User: The target is the bacterial group 1 truncated hemoglobin GlbN: MVALIALGSHTAFAQGKTEEKQASLYERLGGLAPISVVVSDFIDALVPDAVLNANPAIDAARKRVPAPYLKYHVTALVCQATGGPCQYHGRTMKEAHAHLNITEREWDRMVTIFKEILAKHNVPVKETEELLAIVGSTKADIVVAKSGK

The starting antibody Fv, numbered sequentially along each chain, is: VH: EVQLQESGPSLVKPSQTLSLTCSVTGDSVTSDKWSWIRKFPGNKLEYMGYISKLGWTIYHPSLKSRISITRDTSKNQYYLQLNSVTTEDTATYYCASGYGDVWGAGTTVTVSS VL: DIVLTQSPATLSVTPGDSVSLSCRASQSVVNNLHWYQQKSHESPRLLIKYANKLESGIPSRFSGSGSGTDFTLSINSVETEDFGMYFCQQREYLPITFGGGTKLEIK

The two are predicted to dock like this:
């Protein structure tokens, strides 16, 4: 989730006359509150999803990992990855997903849900593409069958 | 200079799958976004979707259950697949670079029993 | 979805006239509004990107203006080769959408 933590621009120069700084992706998404709403909706769509829950390891994890815990950690991850002030203190993507046997099909399903949530929240084209690039950078750590590790 | 050329059937029966190929020259299919756009009778344009540099796809919501855009880097081509077509899918289909920067010549597809 | 409303639907003019074509968005698209021309039996051609940036190879008689929700394509002294359809497109929000078009025809 960190491959595209590219240099963001600060909005602190919105009052400036000649400054060239771009707002970070975090700032362009509206900061922590809107990000937390998007993440909350994403987790709420992900947890009951029948395609994902057909994987026995994912289904079992639903019983063990509370949804609010997922929302907190995913929000922190997205906040940090987009250039925000948060620090993600959870397990690595590889460690967190190592025992779930995640395949290409389940990865693609998760991404489909994410695109739907971003569209629901009217996220612009540029920010959507940047978020998808960040998500895509984690695929090799999450998809076990694809990586062959 | 980028050039695009569509190919595929001109007639497809209802309930079948429409499959089109776009051949790209003058650029790599991995160096840009590549779109499918269609024009209905009556001059209505619909942006169907694209495949990004990294291979992510974005589809028009009304098509998301039926559409697939894929690519083949070795042939420098990308593809449209539209499942379960009806007569409402009769249109001229265009491939295009970016979000519609350079367009192919277009191919007219009629869906008729 | 963002609806782009183009007006007029048809514009009949004599070569040499100057014209303006309107595109109105149902919500702000900032400057992410683009203009196309499609002549009979041809594919669309991009004329203007980002409301007012003329594409390479497009005659200087074409210009664009506007921001937010209201956009204008202007053709100064229409030539016979200019007759055809004109479309606007927004690229700010998904799904990407087009206007319904304006037909520029000879009077």
């Amino acid at each position: 989730m960190v491959a595209l933590i590219a240099l963001g621009s600060h909005t602190a120069f919105a009052q400036g006359k000649t400054e060239e700084k771009q707002a970070s992706l975090y700032e362009r998404l509206g900061g922590l509150a809107p990000i937390s709403v998007v993440v909350s909706d994403f987790i709420d769509a992900l947890v009951p999803d029948a395609v994902l829950n057909a994987n026995p390891a994912i289904d079992a994890a639903r019983k063990r990992v509370p949804a609010p815990y997922l929302k907190y950690h995913v929000t922190a991850l997205v906040c940090q990855a987009t250039g925000g002030p948060c620090q993600y203190h959870g397990r690595t993507m590889k460690e967190a997903h190592a025992h779930l046997n995640i395949t290409e099909r389940e990865w693609d399903r998760m991404v489909t849900i994410f695109k739907e949530i971003l569209a629901k929240h009217n996220v612009p084209v540029k920010e959507t593409e940047e978020l998808l690039a960040i998500v895509g950078s984690t695929k090799a750590d999450i998809v076990v069958a694809k990586s062959g590790k | 200079e980028v050039q695009l050329q569509e190919s595929g059937p001109s007639l497809v029966k209802p309930s079948q799958t429409l499959s089109l190929t776009c051949s790209v020259t003058g650029d790599s299919v991995t160096s840009d976004k590549w779109s499918w756009i269609r024009k209905f009778p009556g001059n209505k344009l619909e942006y169907m979707g694209y495949i990004s540099k990294l291979g992510w796809t974005i589809y028009h919501p009304s098509l998301k259950s039926r559409i697939s855009i894929t690519r083949d880097t070795s042939k420098n081509q990308y593809y449209l697949q539209l499942n379960s077509v009806t007569t409402e899918d009769t249109a001229t289909y265009y491939c295009a670079s970016g979000y519609g920067d350079v367009w192919g010549a277009g191919t007219t597809v009629t869906v008729s029993s | 979805d963002i609806v782009l409303t183009q007006s007029p639907a048809t514009l009949s003019v004599t070569p040499g006239d100057s014209v303006s074509l309107s595109c109105r968005a149902s919500q702000s698209v900032v400057n992410n509004l683009h203009w196309y021309q499609q002549k009979s039996h041809e594919s669309p051609r991009l004329l203007i990107k980002y409301a007012n940036k003329l594409e390479s190879g497009i005659p200087s008689r074409f210009s664009g203006s506007g921001s937010g929700t209201d956009f204008t394509l202007s053709i100064n002294s229409v030539e016979t080769e200019d007759f055809g359809m004109y479309f606007c497109q927004q690229r700010e929000y998904l799904p990407i959408t087009f206007g319904g078009g304006t037909k520029l025809e000879i009077k």

All structures and effects on binding here are computed, not measured. What does heavy-chain Y99E do?

Advisor: It is predicted to be harmless. In CDR-H3, Y99 rests against target V125 and hydrogen-bonds to target E129, while glutamate makes no lasting contact. The tyrosine's interactions seem dispensable, but with no gain, the starting design remains the current lead.

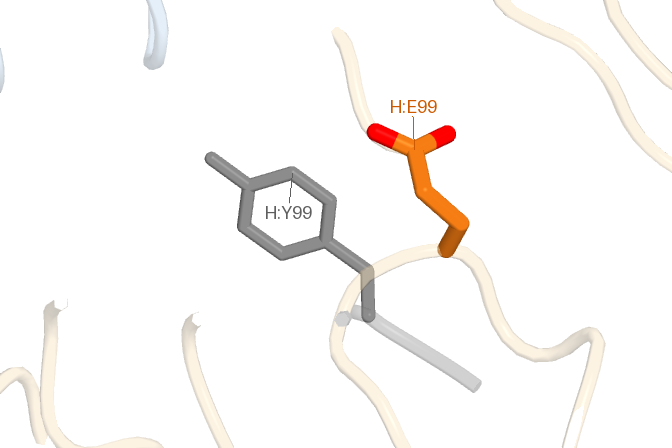
Heavy-chain Y99E is shown with the old binder laid onto the new pose; close-ups show the old side chain in gray, the new in orange and any nearby target residues in blue. Each close-up shows one of several predicted models, with close polar atoms joined by dashes; a bond that most other predictions lack is treated as absent in the text.

User: What about the opposite charge, heavy-chain Y99K?

Advisor: The predicted effect is neutral, so the lead stands. Lysine also lets go of target V125 and E129, and heavy-chain W56 loses touch with target W107.

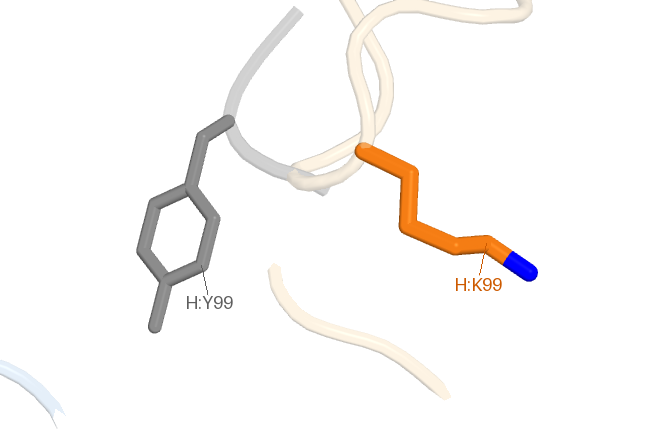
Heavy-chain Y99K is shown with the old binder laid onto the new pose.

User: How does heavy-chain I58W fare?

Advisor: It is predicted to be very harmful. I58, in CDR-H2, lies against target K115. With tryptophan, the antibody cannot be placed reliably on the target, perhaps because the large ring does not fit where the branched isoleucine does.

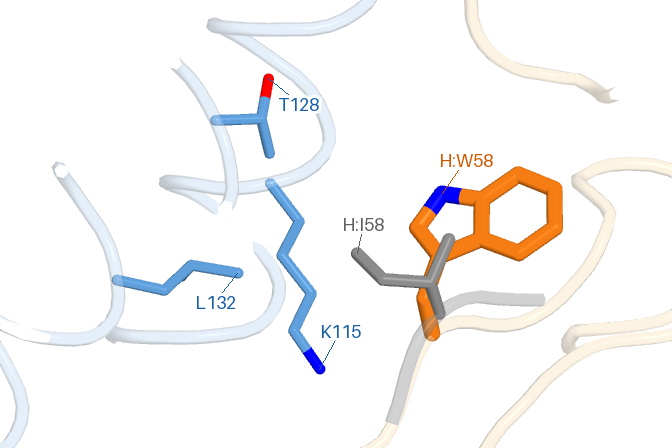
Heavy-chain I58W is laid onto the earlier design's pose beside target K115, T128 and L132.

User: And heavy-chain Y99R?

Advisor: Predicted binding is about unchanged, and the lead keeps Y99. Arginine finds no steady partner to replace target V125 and E129. Heavy-chain W56 also parts from target W107, and heavy-chain I58 from target K115. Since either charge is tolerated, this position probably contributes little.

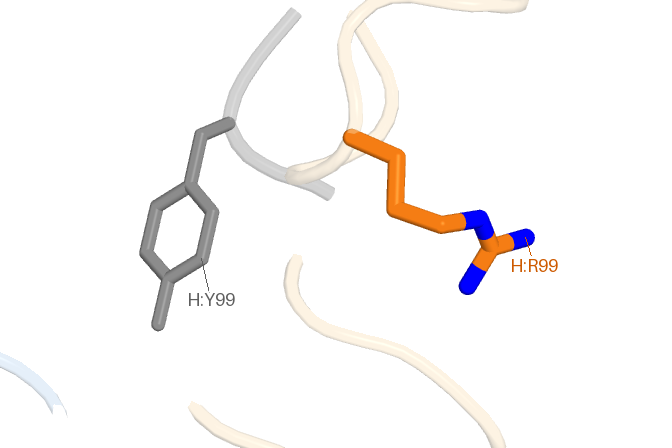
Heavy-chain Y99R is shown with the old binder laid onto the new pose.

User: What happens with light-chain R91K?

Advisor: The predicted effect is negative, so R91 stays. Either side chain at this CDR-L3 position only grazes target V125. Elsewhere, heavy-chain W56 gains contact with target E129 but loses target W107, V111 and its hydrogen bond to the L132 backbone. The cost may therefore be indirect.

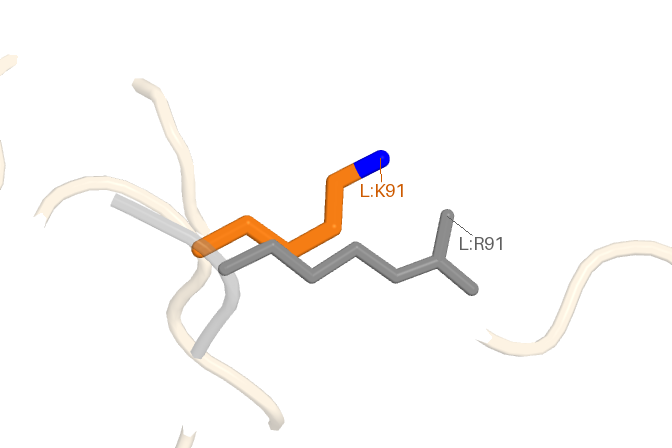
The close-up shows light-chain R91K.

User: What does heavy-chain I58G do?

Advisor: Its predicted effect is strongly negative. Glycine removes the side chain that meets target K115, and no dependable binding arrangement emerges. Lost packing and a looser backbone could both contribute. Together with I58W, this suggests that the site is sensitive to size in both directions.

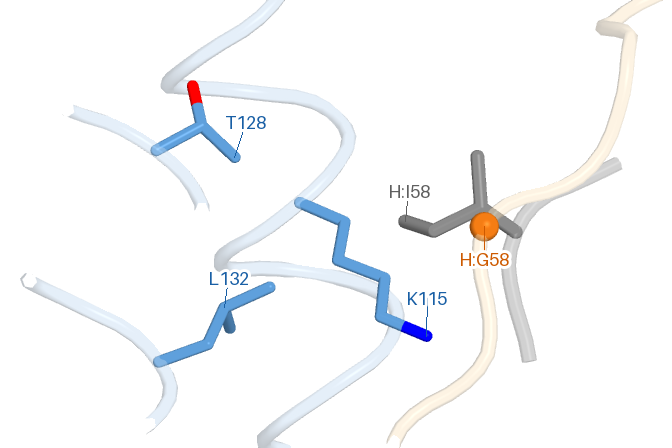
Heavy-chain I58G appears with target K115, T128 and L132.

User: How about heavy-chain Y50D?

Advisor: This mutation is predicted to be very harmful. Y50, in CDR-H2, both presses against target E129 and hydrogen-bonds to it, whereas the aspartate design has no trustworthy modelled complex. Aspartate is probably too short to replace those interactions, and it brings a negative charge toward another.

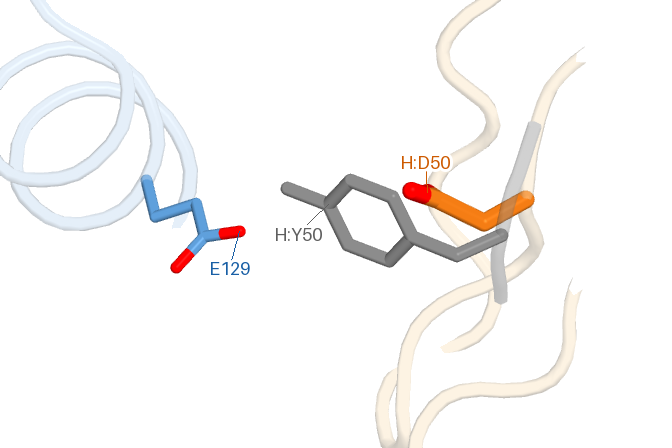
Heavy-chain Y50D appears with target E129.

User: And light-chain L94W?

Advisor: A large negative effect is predicted. L94, in CDR-L3, makes a hydrophobic contact with target V125. With tryptophan, the antibody's placement becomes uncertain, so the fused rings may be more than this site can accommodate.

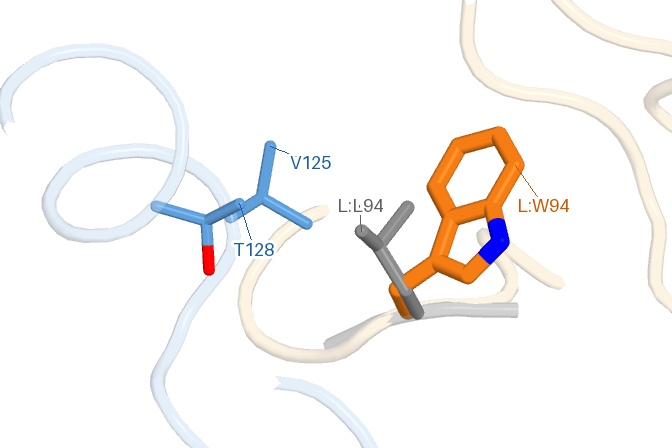
Light-chain L94W is drawn beside target V125 and T128.

User: What about light-chain L94Q?

Advisor: It is predicted to be harmful, and the starting design is still the current lead. Glutamine touches target V125 as leucine does, so no lost contact explains the result. Its polar amide may simply be a poorer partner for valine.

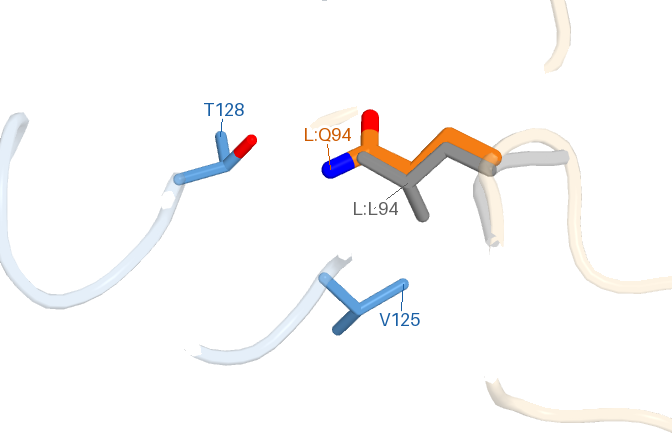
Light-chain L94Q is drawn beside target V125 and T128.

User: How does heavy-chain W56F turn out?

Advisor: It is predicted to be helpful, and this design becomes the current lead. In CDR-H2, W56 lies across target W107, V111, L132 and G136 and hydrogen-bonds to the L132 backbone. F56 keeps only the packing against L132 in this model, so the contacts do not explain the gain. The smaller nonpolar ring may sit more comfortably on this hydrophobic, helical surface.

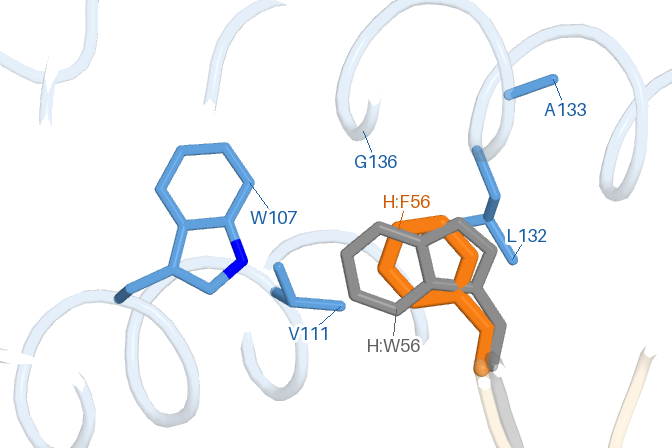
Heavy-chain W56F is shown with target W107, V111, L132, A133 and G136.

User: With that mutation carried forward, what does heavy-chain Y50L do?

Advisor: The predicted effect is strongly negative. Leucine hardly reaches target E129 and cannot supply tyrosine's hydrogen bond. Heavy-chain Y99 now leans on E129, while heavy-chain I58 loses target K115. Both replacements of Y50 suggest that its reach and hydroxyl matter.

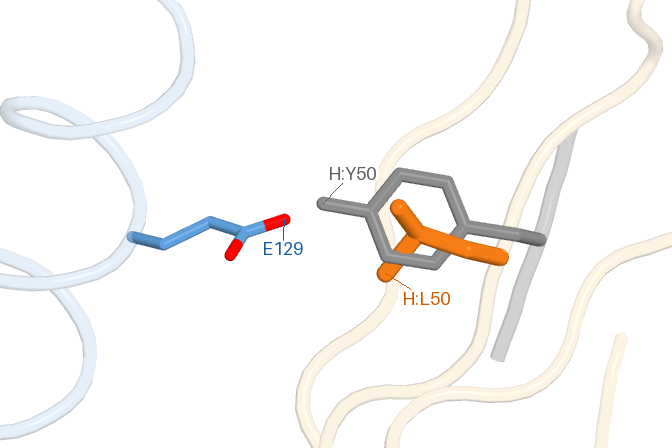
Heavy-chain Y50L is shown with target E129.

User: And heavy-chain F56R?

Advisor: It is predicted to be very harmful, so F56 stays. The ring that meets target L132 is gone, and the prediction settles on no convincing complex. A flexible, charged side chain probably suits this nonpolar patch poorly.

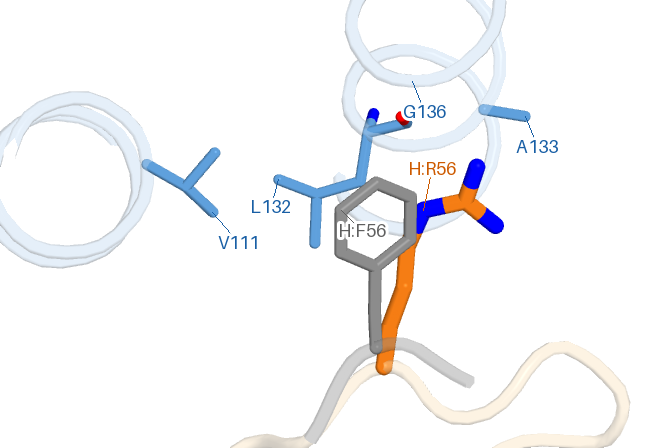
Heavy-chain F56R appears with target V111, L132, A133 and G136.

User: What comes of light-chain Y93I?

Advisor: This design has a negative predicted effect. Y93, in CDR-L3, lies along N122 and P124 in a target loop, and isoleucine retains only P124. A shorter, branched side chain may cover the loop less well than a flat ring.

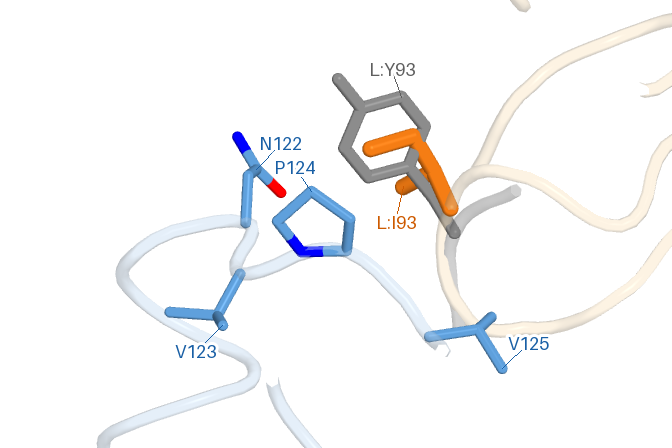
Light-chain Y93I is drawn with target N122, V123, P124 and V125.

User: How does light-chain Y93W compare with the lead?

Advisor: It is also predicted to be harmful, so Y93 is kept. Tryptophan touches both target N122 and P124, leaving the drop unexplained by contacts. An aromatic ring alone seems insufficient, and tyrosine's particular shape or hydroxyl may count.

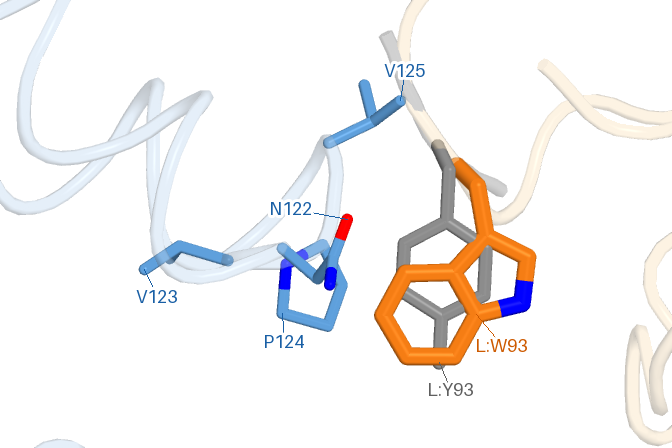
Light-chain Y93W is drawn with target N122, V123, P124 and V125.

User: What about light-chain L94Y?

Advisor: The predicted effect is positive, and the mutation joins heavy-chain W56F in the current lead. Leucine in the preceding lead meets target V125 and T128, and tyrosine has the same partners, so the reason is uncertain. A single flat ring may fill the space better than leucine or glutamine without tryptophan's bulk.

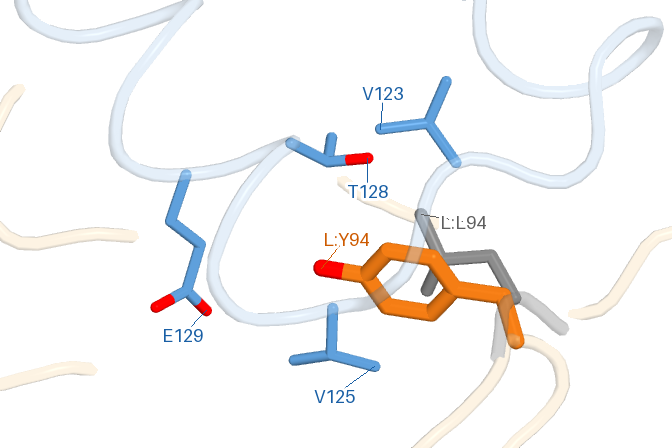
Light-chain L94Y is shown with target V123, V125, T128 and E129.

User: What does heavy-chain I58T do?

Advisor: It is predicted to be very harmful and is not kept. Isoleucine sits against target K115, whereas threonine only brushes it. Threonine is similarly branched but smaller and polar, so it probably offers too little surface to the hydrocarbon part of lysine.

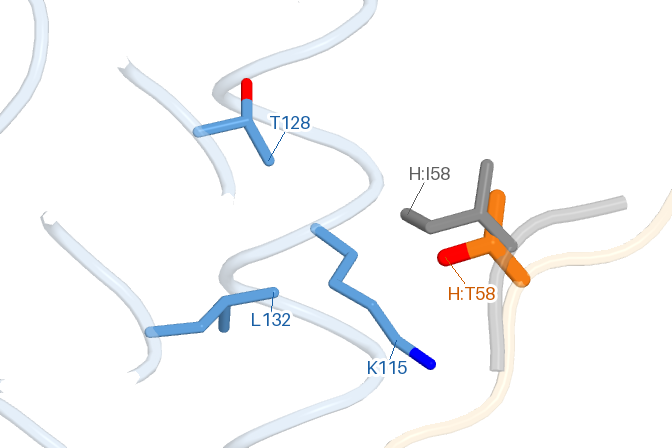
Heavy-chain I58T is shown with target K115, T128 and L132.

User: Which design is best overall?

Advisor: The design with heavy-chain W56F + light-chain L94Y is predicted to bind far better than the start, and its interface is modelled with confidence. Its sequence is: VH: EVQLQESGPSLVKPSQTLSLTCSVTGDSVTSDKWSWIRKFPGNKLEYMGYISKLGFTIYHPSLKSRISITRDTSKNQYYLQLNSVTTEDTATYYCASGYGDVWGAGTTVTVSS VL: DIVLTQSPATLSVTPGDSVSLSCRASQSVVNNLHWYQQKSHESPRLLIKYANKLESGIPSRFSGSGSGTDFTLSINSVETEDFGMYFCQQREYYPITFGGGTKLEIK

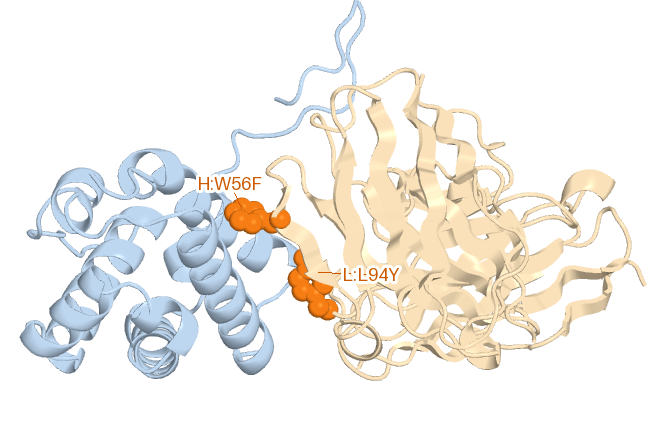
The whole final complex shows the target in pale blue, the binder in pale orange, and heavy-chain W56F + light-chain L94Y as orange spheres.

User: What does this target want from a binder?

Advisor: The predictions favor well-fitted packing around a polar anchor at target E129. That glutamate takes a hydrogen bond from heavy-chain Y50, where tyrosine is strongly preferred, and a salt bridge from heavy-chain K33, whose importance is untested. Heavy-chain Y99 also reaches it but appears replaceable.

Around this anchor, they favor a nonpolar ring at heavy-chain F56, which meets target V111, L132 and G136 in the final model, and a medium-sized hydrophobic side chain at heavy-chain I58, against target K115. Tyrosine is preferred at light-chain Y93, on target P124, and at light-chain Y94, on target V125 and T128. The backbones of heavy-chain T57 and light-chain E92 add hydrogen bonds to target K115 and V125, respectively.

In the heavy chain, the predictions argue against aspartate or leucine at 50, arginine at 56, and glycine, threonine or tryptophan at 58. In the light chain, they disfavor lysine at 91, isoleucine or tryptophan at 93, and glutamine or tryptophan at 94. Bulk and extra contacts are poor guides here: wherever tryptophan is compared, a smaller side chain gives the best predicted binding.